Target, a bacterial peptidoglycan-associated protein: MKSFFQICLILLVGSVFINCQNKKIAAPTSNYSLQSVYFDYDQDFIRGDATGSMQGNAGYLKQHPNTTVTIEGNCDSRGTNEYNLALGQRRATSSKNYLVNLGISPSRMNTVSYGEEKQVCYNNNESCWQRNRRVDLRR

Starting design, a 69-residue minibinder: DNEEVYQVLMQMKATGDPDEKVAIAVRFLAKVEDPEKRKTLQNYLRNRLKKMGVDPDELSRRVAAALGQ

Computed backbone of the complex, before any changes:
């Protein structure tokens, strides 16, 4: 009779422990998605308000460990093509380095710059320029 | 869509002929049905042609002609 209660207690504790550990370890959110990151005029540093987006990007890449992404740098249309090609590359590189610091292997991330040649908004105003000052992550 | 605009720009860059750059832009703009969207995209493509060393007013003239104006 004592052995029966001892076996049941061990199985019950083991079940609770495994279930708690599995919920702690195995509960990644399904809400991670690749998100664009936006920049101020003529800037290539990651803004403080982009922290959430970059954490989401890192979360996505950690959930998909065999995925490689291309980090695409983009600018608004002010300035020369050559200037904006270089600025787009700096934005892509800054974004890559940020993700490396969040634990993503550099070998999983390629960079490219489109400069001002891949616009998502074509009007000549600040709301449009902000939409174009971005990095996209493409799988 | 934005991908189509990008592809039009790449076709314009691929040719060395200024007249063909304008012709590509005209053919695209003539397909844009919404007049406000066409005006916005025409202004954008005028600026792109200017940066390529091509007369942006040639685009405006040929679009007007293609639309029967």
């Amino acid at each position: 009779m004592k052995s029966f209660f001892q076996i049941c207690l061990i199985l019950l504790v083991g079940s609770v422990f495994i279930n708690c550990q599995n919920k702690k370890i195995a509960a990644p959110t399904s809400n991670y998605s690749l998100q664009s990151v936006y920049f101020d005029y003529d800037q290539d540093f990651i803004r403080g308000d982009a922290t959430g987006s970059m954490q989401g990007n890192a979360g996505y890449l950690k959930q998909h460990p065999n995925t490689t992404v291309t980090i695409e740098g983009n600018c608004d249309s002010r300035g020369t093509n050559e200037y904006n090609l270089a600025l787009g590359q700096r934005r892509a590189t800054s974004s890559k380095n940020y993700l490396v610091n969040l634990g993503i292997s550099p070998s999983r991330m390629n960079t490219v710059s489109y400069g001002e040649e891949k616009q998502v908004c074509y009007n000549n105003n600040e709301s449009c320029w902000q939409r174009n000052r971005r990095v996209d992550l493409r799988r | 869509d934005n991908e189509e605009v990008y592809q039009v720009l790449m076709q314009m860059k691929a040719t060395g002929d200024p007249d063909e750059k304008v012709a590509i832009a005209v053919r695209f703009l003539a397909k844009v049905e919404d007049p406000e969207k066409r005006k916005t995209l025409q202004n954008y493509l005028r600026n792109r042609l200017k940066k390529m060393g091509v007369d942006p007013d040639e685009l405006s003239r040929r679009v007007a002609a293609a639309l029967g104006q």

The site lay mostly on target loops: the stretch from Tyr114 to Asn123, plus Ser77, Gly79 and the nearby helical Asn81. From binder helix 1, Asn2 and Val5 met target Tyr122, Glu3 paired with Lys118, and Tyr6, Leu9, Met10 and Lys13 gathered around Glu117. From binder helix 3, Thr40, Leu41 and Tyr44 lay against target Tyr122, while Arg48 and Lys51 paired with Glu116. All structures and effects on binding here came from computational prediction, so they are plausible estimates and not measurements.

T40Y was predicted to impair binding. Binder Thr40 had packed against target Tyr122 and Asn123 and hydrogen-bonded to Asn123. Tyrosine kept the packing without the bond, and binder Asn2 lost its contacts with target Val120 and Tyr122. The bulky ring may have disturbed how both helices sat around Tyr122. The starting design remained the incumbent.

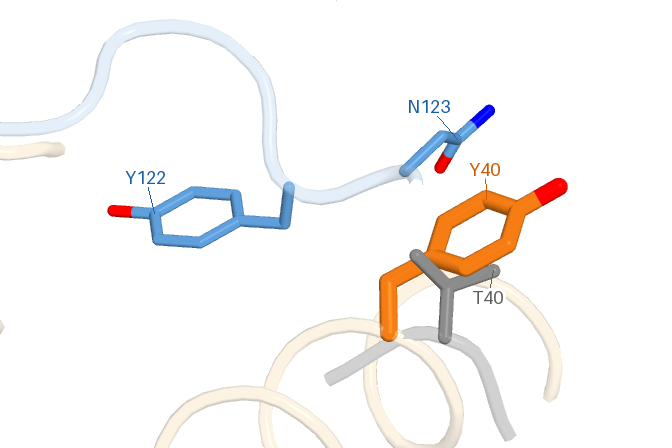
T40Y beside Tyr122 and Asn123, with the old side chain in gray, the new one in orange and target residues in blue. In every panel, a dashed line is a polar contact in that particular model; the description keeps to bonds found in a majority of the models.

With Y6M+R48N, computed binding went down sharply, and the variant could not be placed reliably on the target. Binder Tyr6 had rested on target Tyr114, Glu117 and Lys118, while Arg48 had a hydrogen bond to Asn81 and a salt bridge to Glu116. The pair removed a broad ring from one helix and a long, charged side chain from the other. Either could have been responsible, and neither swap was kept.

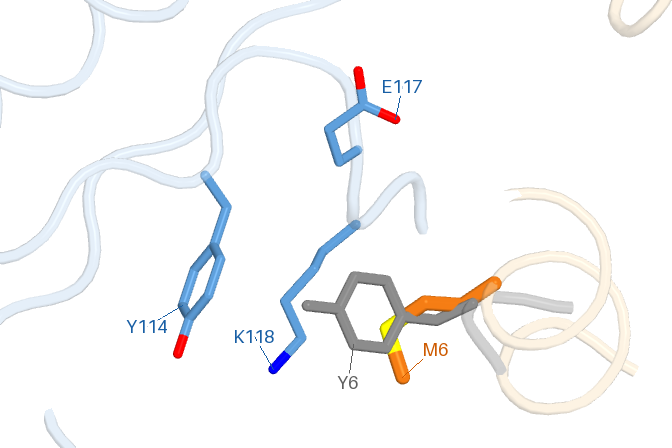
The Y6M swap with target Tyr114, Glu117 and Lys118.

T40V was predicted to be neutral. Valine has nearly the shape of threonine, and it still touched target Tyr122 and Asn123 while giving up the hydrogen bond. That bond therefore seemed dispensable, which made bulk the likelier problem with tyrosine. The incumbent kept Thr40.

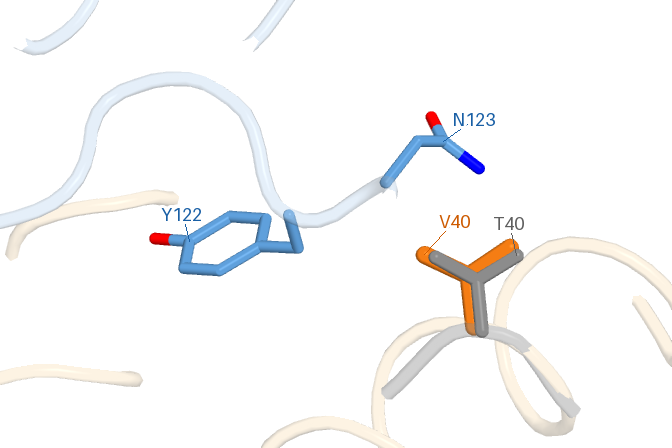
The T40V swap with target Tyr122 and Asn123.

R48F increased predicted affinity. The binder gave up its arginine's salt bridge to target Glu116 and hydrogen bond to Asn81, and the phenyl ring settled against Asn81 and Glu117. Binder Asn2 also changed partners, leaving target Val120 and Tyr122 to pack on Lys118 and hydrogen-bond to the backbone of Lys118 and Gln119. Exposed salt bridges compete with water and often contribute little, so a ring covering the surface may have been worth more, perhaps helped by the new Asn2 bonds. This variant became the incumbent.

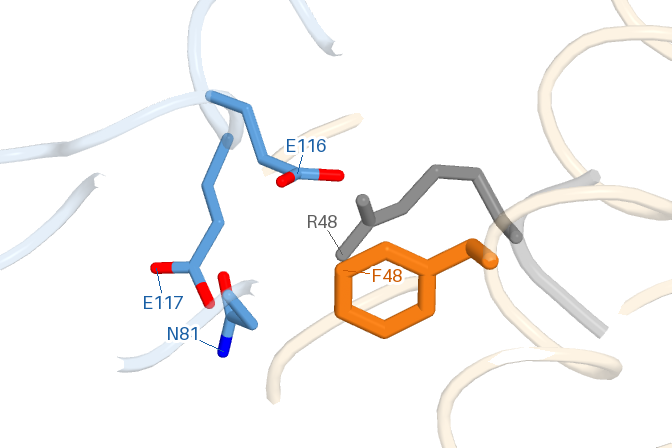
The R48F swap with target Asn81, Glu116 and Glu117.

L9M was predicted to be strongly deleterious. Methionine lay against target Glu117 as leucine had, and binder Met10 and Tyr44 even gained packing on Glu117 and Ser77, respectively. However, binder Asn2 lost its hold on target Lys118 and Gln119. The longer, more flexible side chain may have shifted helix 1, though the local contacts did not explain so large a drop. Leu9 stayed.

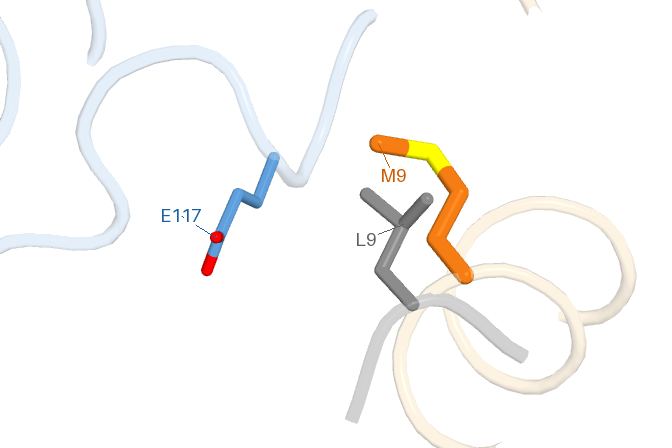
The L9M swap with target Glu117.

Computed binding went up with M10Q+T40P. In the incumbent, binder Met10 only grazed target Glu117, whereas glutamine hydrogen-bonded to it, as suits an amide facing a carboxylate. Binder Thr40 by then packed only on target Tyr122, and the compact proline ring reached both Tyr122 and Asn123. Binder Tyr44 also gained contact with target Ser77. The credit could not be divided between the swaps, and both were carried into the new incumbent.

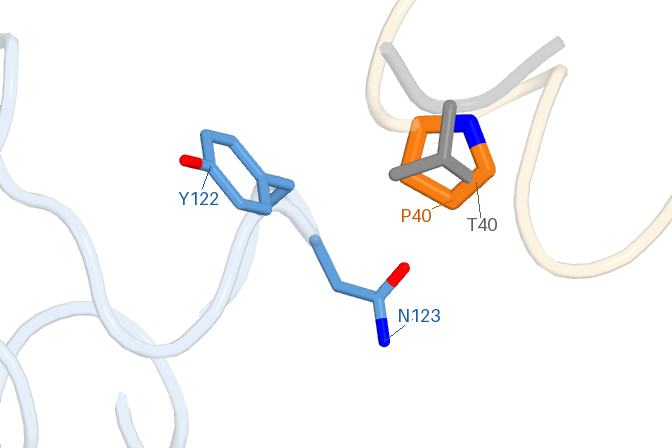
The T40P swap with target Tyr122 and Asn123.

Predicted affinity decreased with L41K. Lysine still lay on target Tyr122, as binder Leu41 had, but binder Asn2 lost its hydrogen bonds to the target backbone at Lys118 and Gln119. A flexible, charged chain was probably a poorer partner for the aromatic ring than a branched hydrocarbon. The swap was dropped.

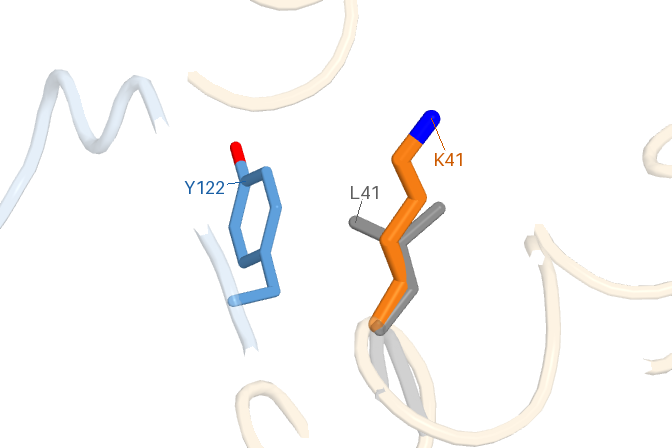
The L41K swap with target Tyr122.

Y44H lowered computed binding. Binder Tyr44 had spanned the site, packing on target Ser77, Gln119 and Tyr122 and hydrogen-bonding to the backbone of Glu116. Histidine retained only the contacts with Gln119 and Tyr122. Its shorter side chain apparently could not reach the rest, and the incumbent kept tyrosine.

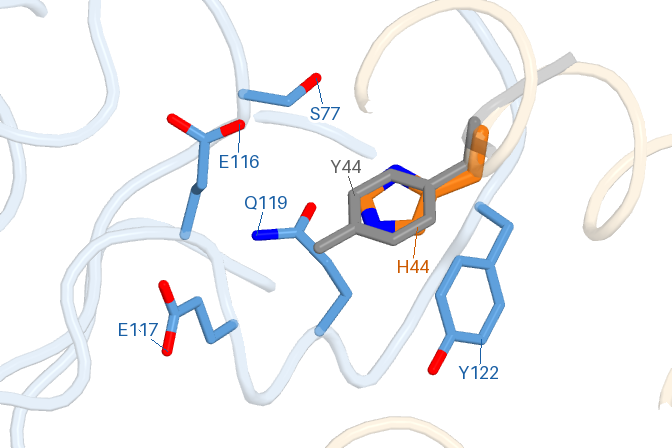
The Y44H swap with target Ser77, Glu116, Glu117, Gln119 and Tyr122.

E3S+K13I was predicted to impair binding severely and yielded no trustworthy bound arrangement. Binder Glu3 had formed a salt bridge with target Lys118, and binder Lys13 another with Glu117. Neither serine nor isoleucine can supply a charge, so helix 1 may have lost the pairings that aligned it along the loop. Their separate importance remained unknown, and both original residues stayed.

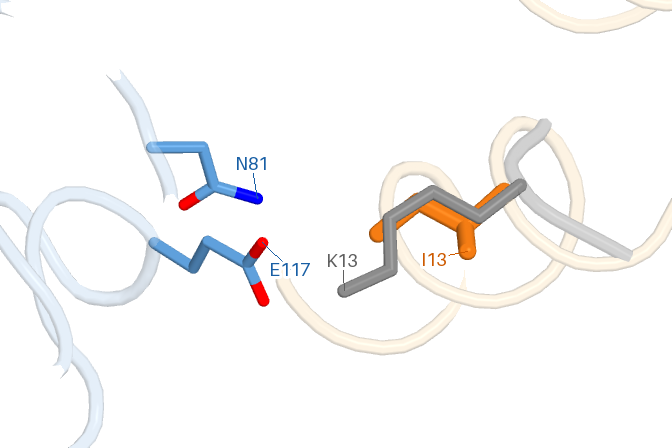
The K13I swap with target Asn81 and Glu117, with the variant overlaid on the earlier design's pose.

F48Y left predicted affinity about where it was. Binder Phe48 in the incumbent packed on target Glu117. Tyrosine did the same, touched Asn81 and added a hydrogen bond to Glu117. The cost of stripping water from the polar groups may have offset that bond, suggesting that the ring was the useful part. Phe48 was retained.

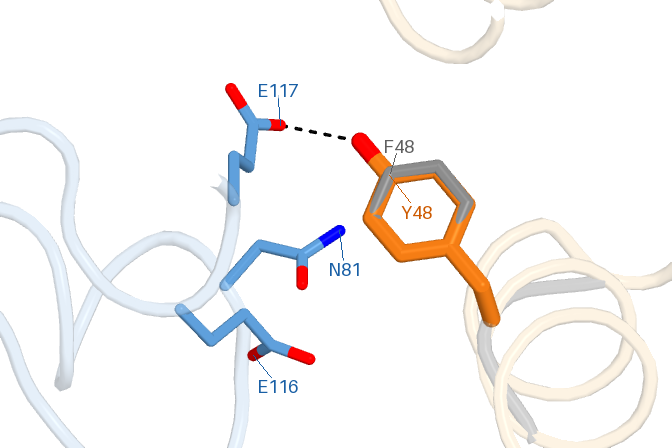
The F48Y swap with target Asn81, Glu116 and Glu117.

For Q10D+K51M, computed binding fell steeply, and the model found no dependable pose. Aspartate replaced the binder glutamine that bonded to target Glu117 with a like charge. Methionine removed the amino group through which binder Lys51 paired with target Glu116 and hydrogen-bonded to the backbone of Ser77 and Gly79. Both swaps made the binder more negative opposite an acidic patch, a plausible cause that could not be pinned on either alone. The pair was discarded.

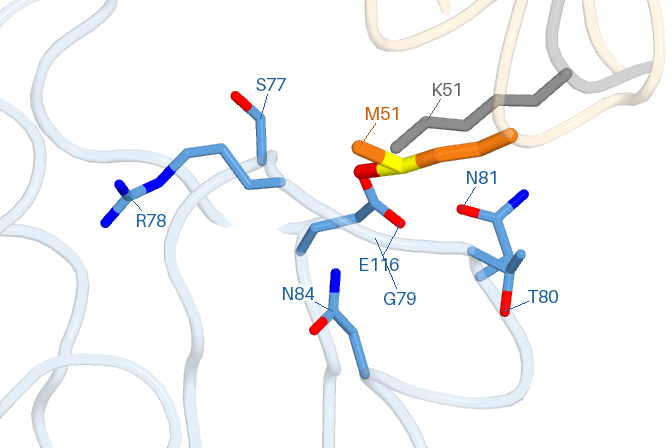
The K51M swap with target residues including Ser77, Gly79, Asn81 and Glu116.

Q10E was predicted to be deleterious. Glutamate is almost the same shape as glutamine, but it exchanged the hydrogen bond to target Glu117 for a negative charge close to that carboxylate. This pointed fairly directly to repulsion and the loss of a donor. The incumbent kept Gln10.

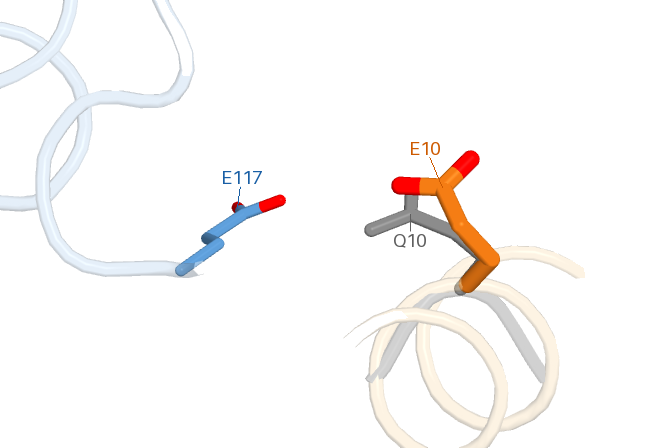
The Q10E swap with target Glu117.

N2W brought a large decrease in predicted affinity. Tryptophan still packed on target Lys118 but lacked the asparagine's hydrogen bonds to the backbone of Lys118 and Gln119. Binder Glu3 and Tyr6 also lost their contacts with Lys118. The big indole probably pushed the start of helix 1 away from a loop that a small amide could approach closely. Asn2 stayed.

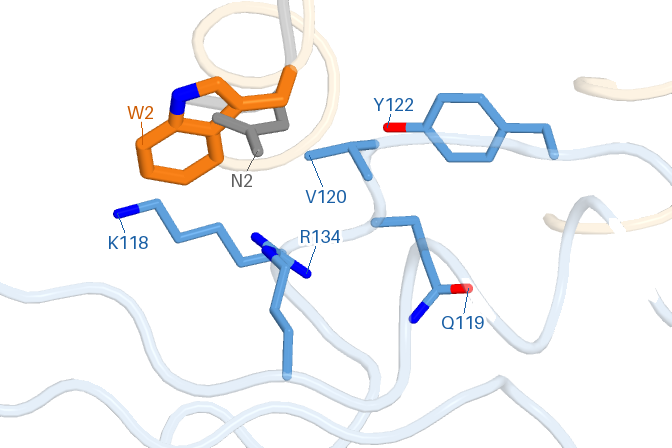
The N2W swap with target Lys118, Gln119, Val120, Tyr122 and Arg134.

P40I was predicted to impair binding. Isoleucine touched target Tyr122 and Asn123 just as proline did, so the contacts offered no explanation. Taken with the tyrosine and valine variants, the result suggested a preference for small side chains here, and proline's rigidity may also have mattered. The incumbent was unchanged.

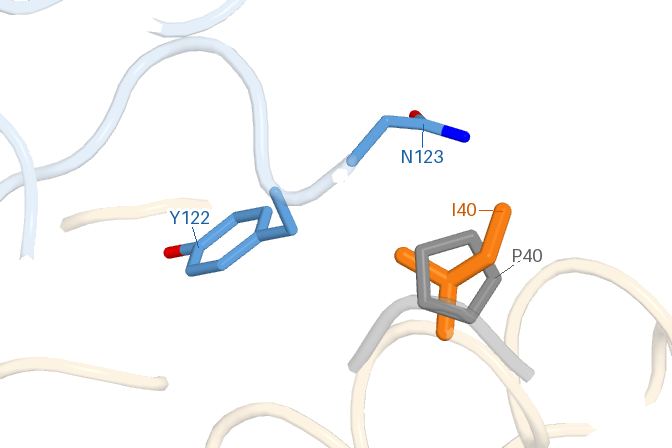
The P40I swap with target Tyr122 and Asn123.

Computed binding went down with L41G. With no side chain, binder position 41 scarcely reached target Tyr122, and glycine may also have loosened helix 3. Together with the lysine variant, this suggested that the position needed both bulk and nonpolar character. Leu41 was kept.

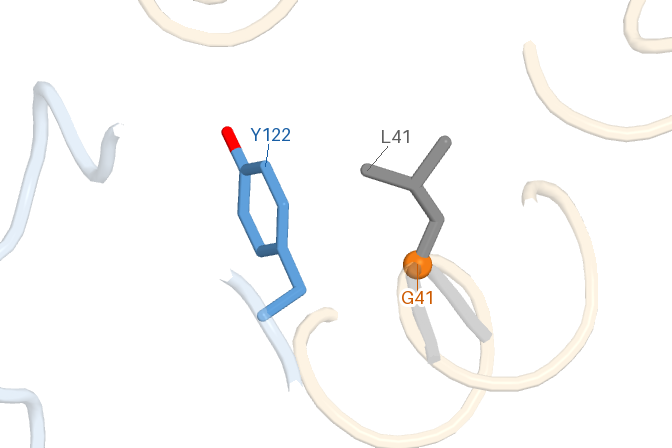
The L41G swap with target Tyr122.

A64E made no appreciable difference to computed binding. The position lay on binder helix 4, where neither alanine nor glutamate made lasting contact with the target. An added negative charge was apparently tolerated away from the acidic patch, but the swap was not carried forward.

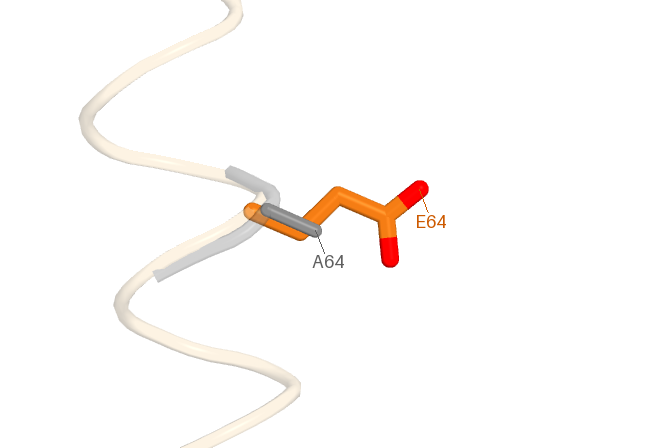
The A64E swap, with no target residue near enough to be drawn.

Y6V greatly decreased predicted affinity. The binder moved to a different pose, with valine against target Glu82 in place of tyrosine's contacts with Tyr114, Glu117 and Lys118. Valine is much smaller and less favorable in a helix, and this single swap suggested that Tyr6 helped fix the binder on the site. That fitted the earlier Y6M+R48N result without settling its cause. Tyr6 stayed.

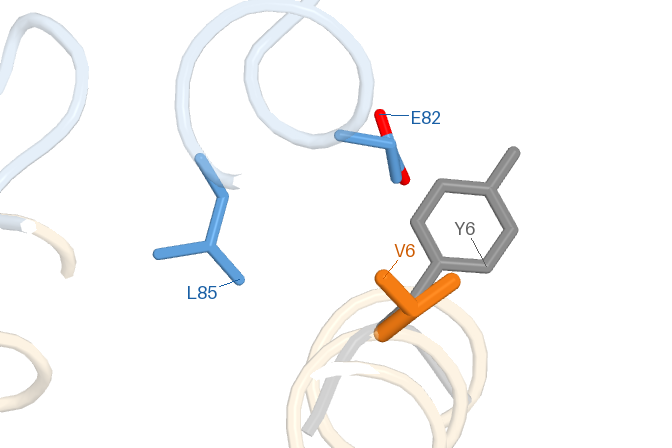
The Y6V swap with target Glu82 and Leu85, with the old binder overlaid on the new pose.

The best design overall was M10Q+T40P+R48F, which had a confidently modelled interface and far better predicted binding than the start: DNEEVYQVLQQMKATGDPDEKVAIAVRFLAKVEDPEKRKPLQNYLRNFLKKMGVDPDELSRRVAAALGQ

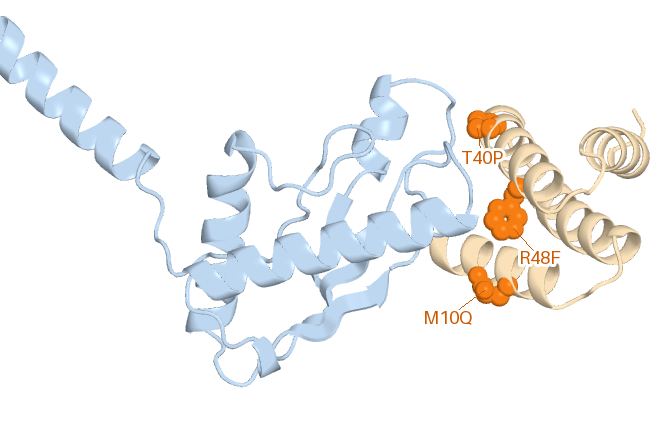
The final complex, with the target in pale blue, the binder in pale orange and the side chains that differ from the start as orange spheres.

For this target, the predictions favored aromatic rings laid across the loop, flanked by matched polar groups. The rings were binder Tyr6 on target Tyr114, Glu117 and Lys118, binder Tyr44 reaching from Tyr122 to Ser77, and phenylalanine or tyrosine at binder position 48 against Glu117. Target Tyr122 was best served by nonpolar Leu41 and a compact residue at position 40, proline in the best design, with the untested Val5 alongside. Leucine was preferred to methionine at binder position 9.

Among polar groups, the predictions favored a small amide at binder position 2 for the backbone of target Lys118 and Gln119, and a neutral donor at position 10 for Glu117. They also supported keeping binder Glu3, Lys13 and Lys51 opposite target Lys118, Glu117 and Glu116, although these were changed only in double swaps. The changes they disfavored were negative charge near the target's Glu116 and Glu117, added bulk at binder positions 2 and 40, smaller side chains at 6 and 44, and a charged or absent side chain at 41.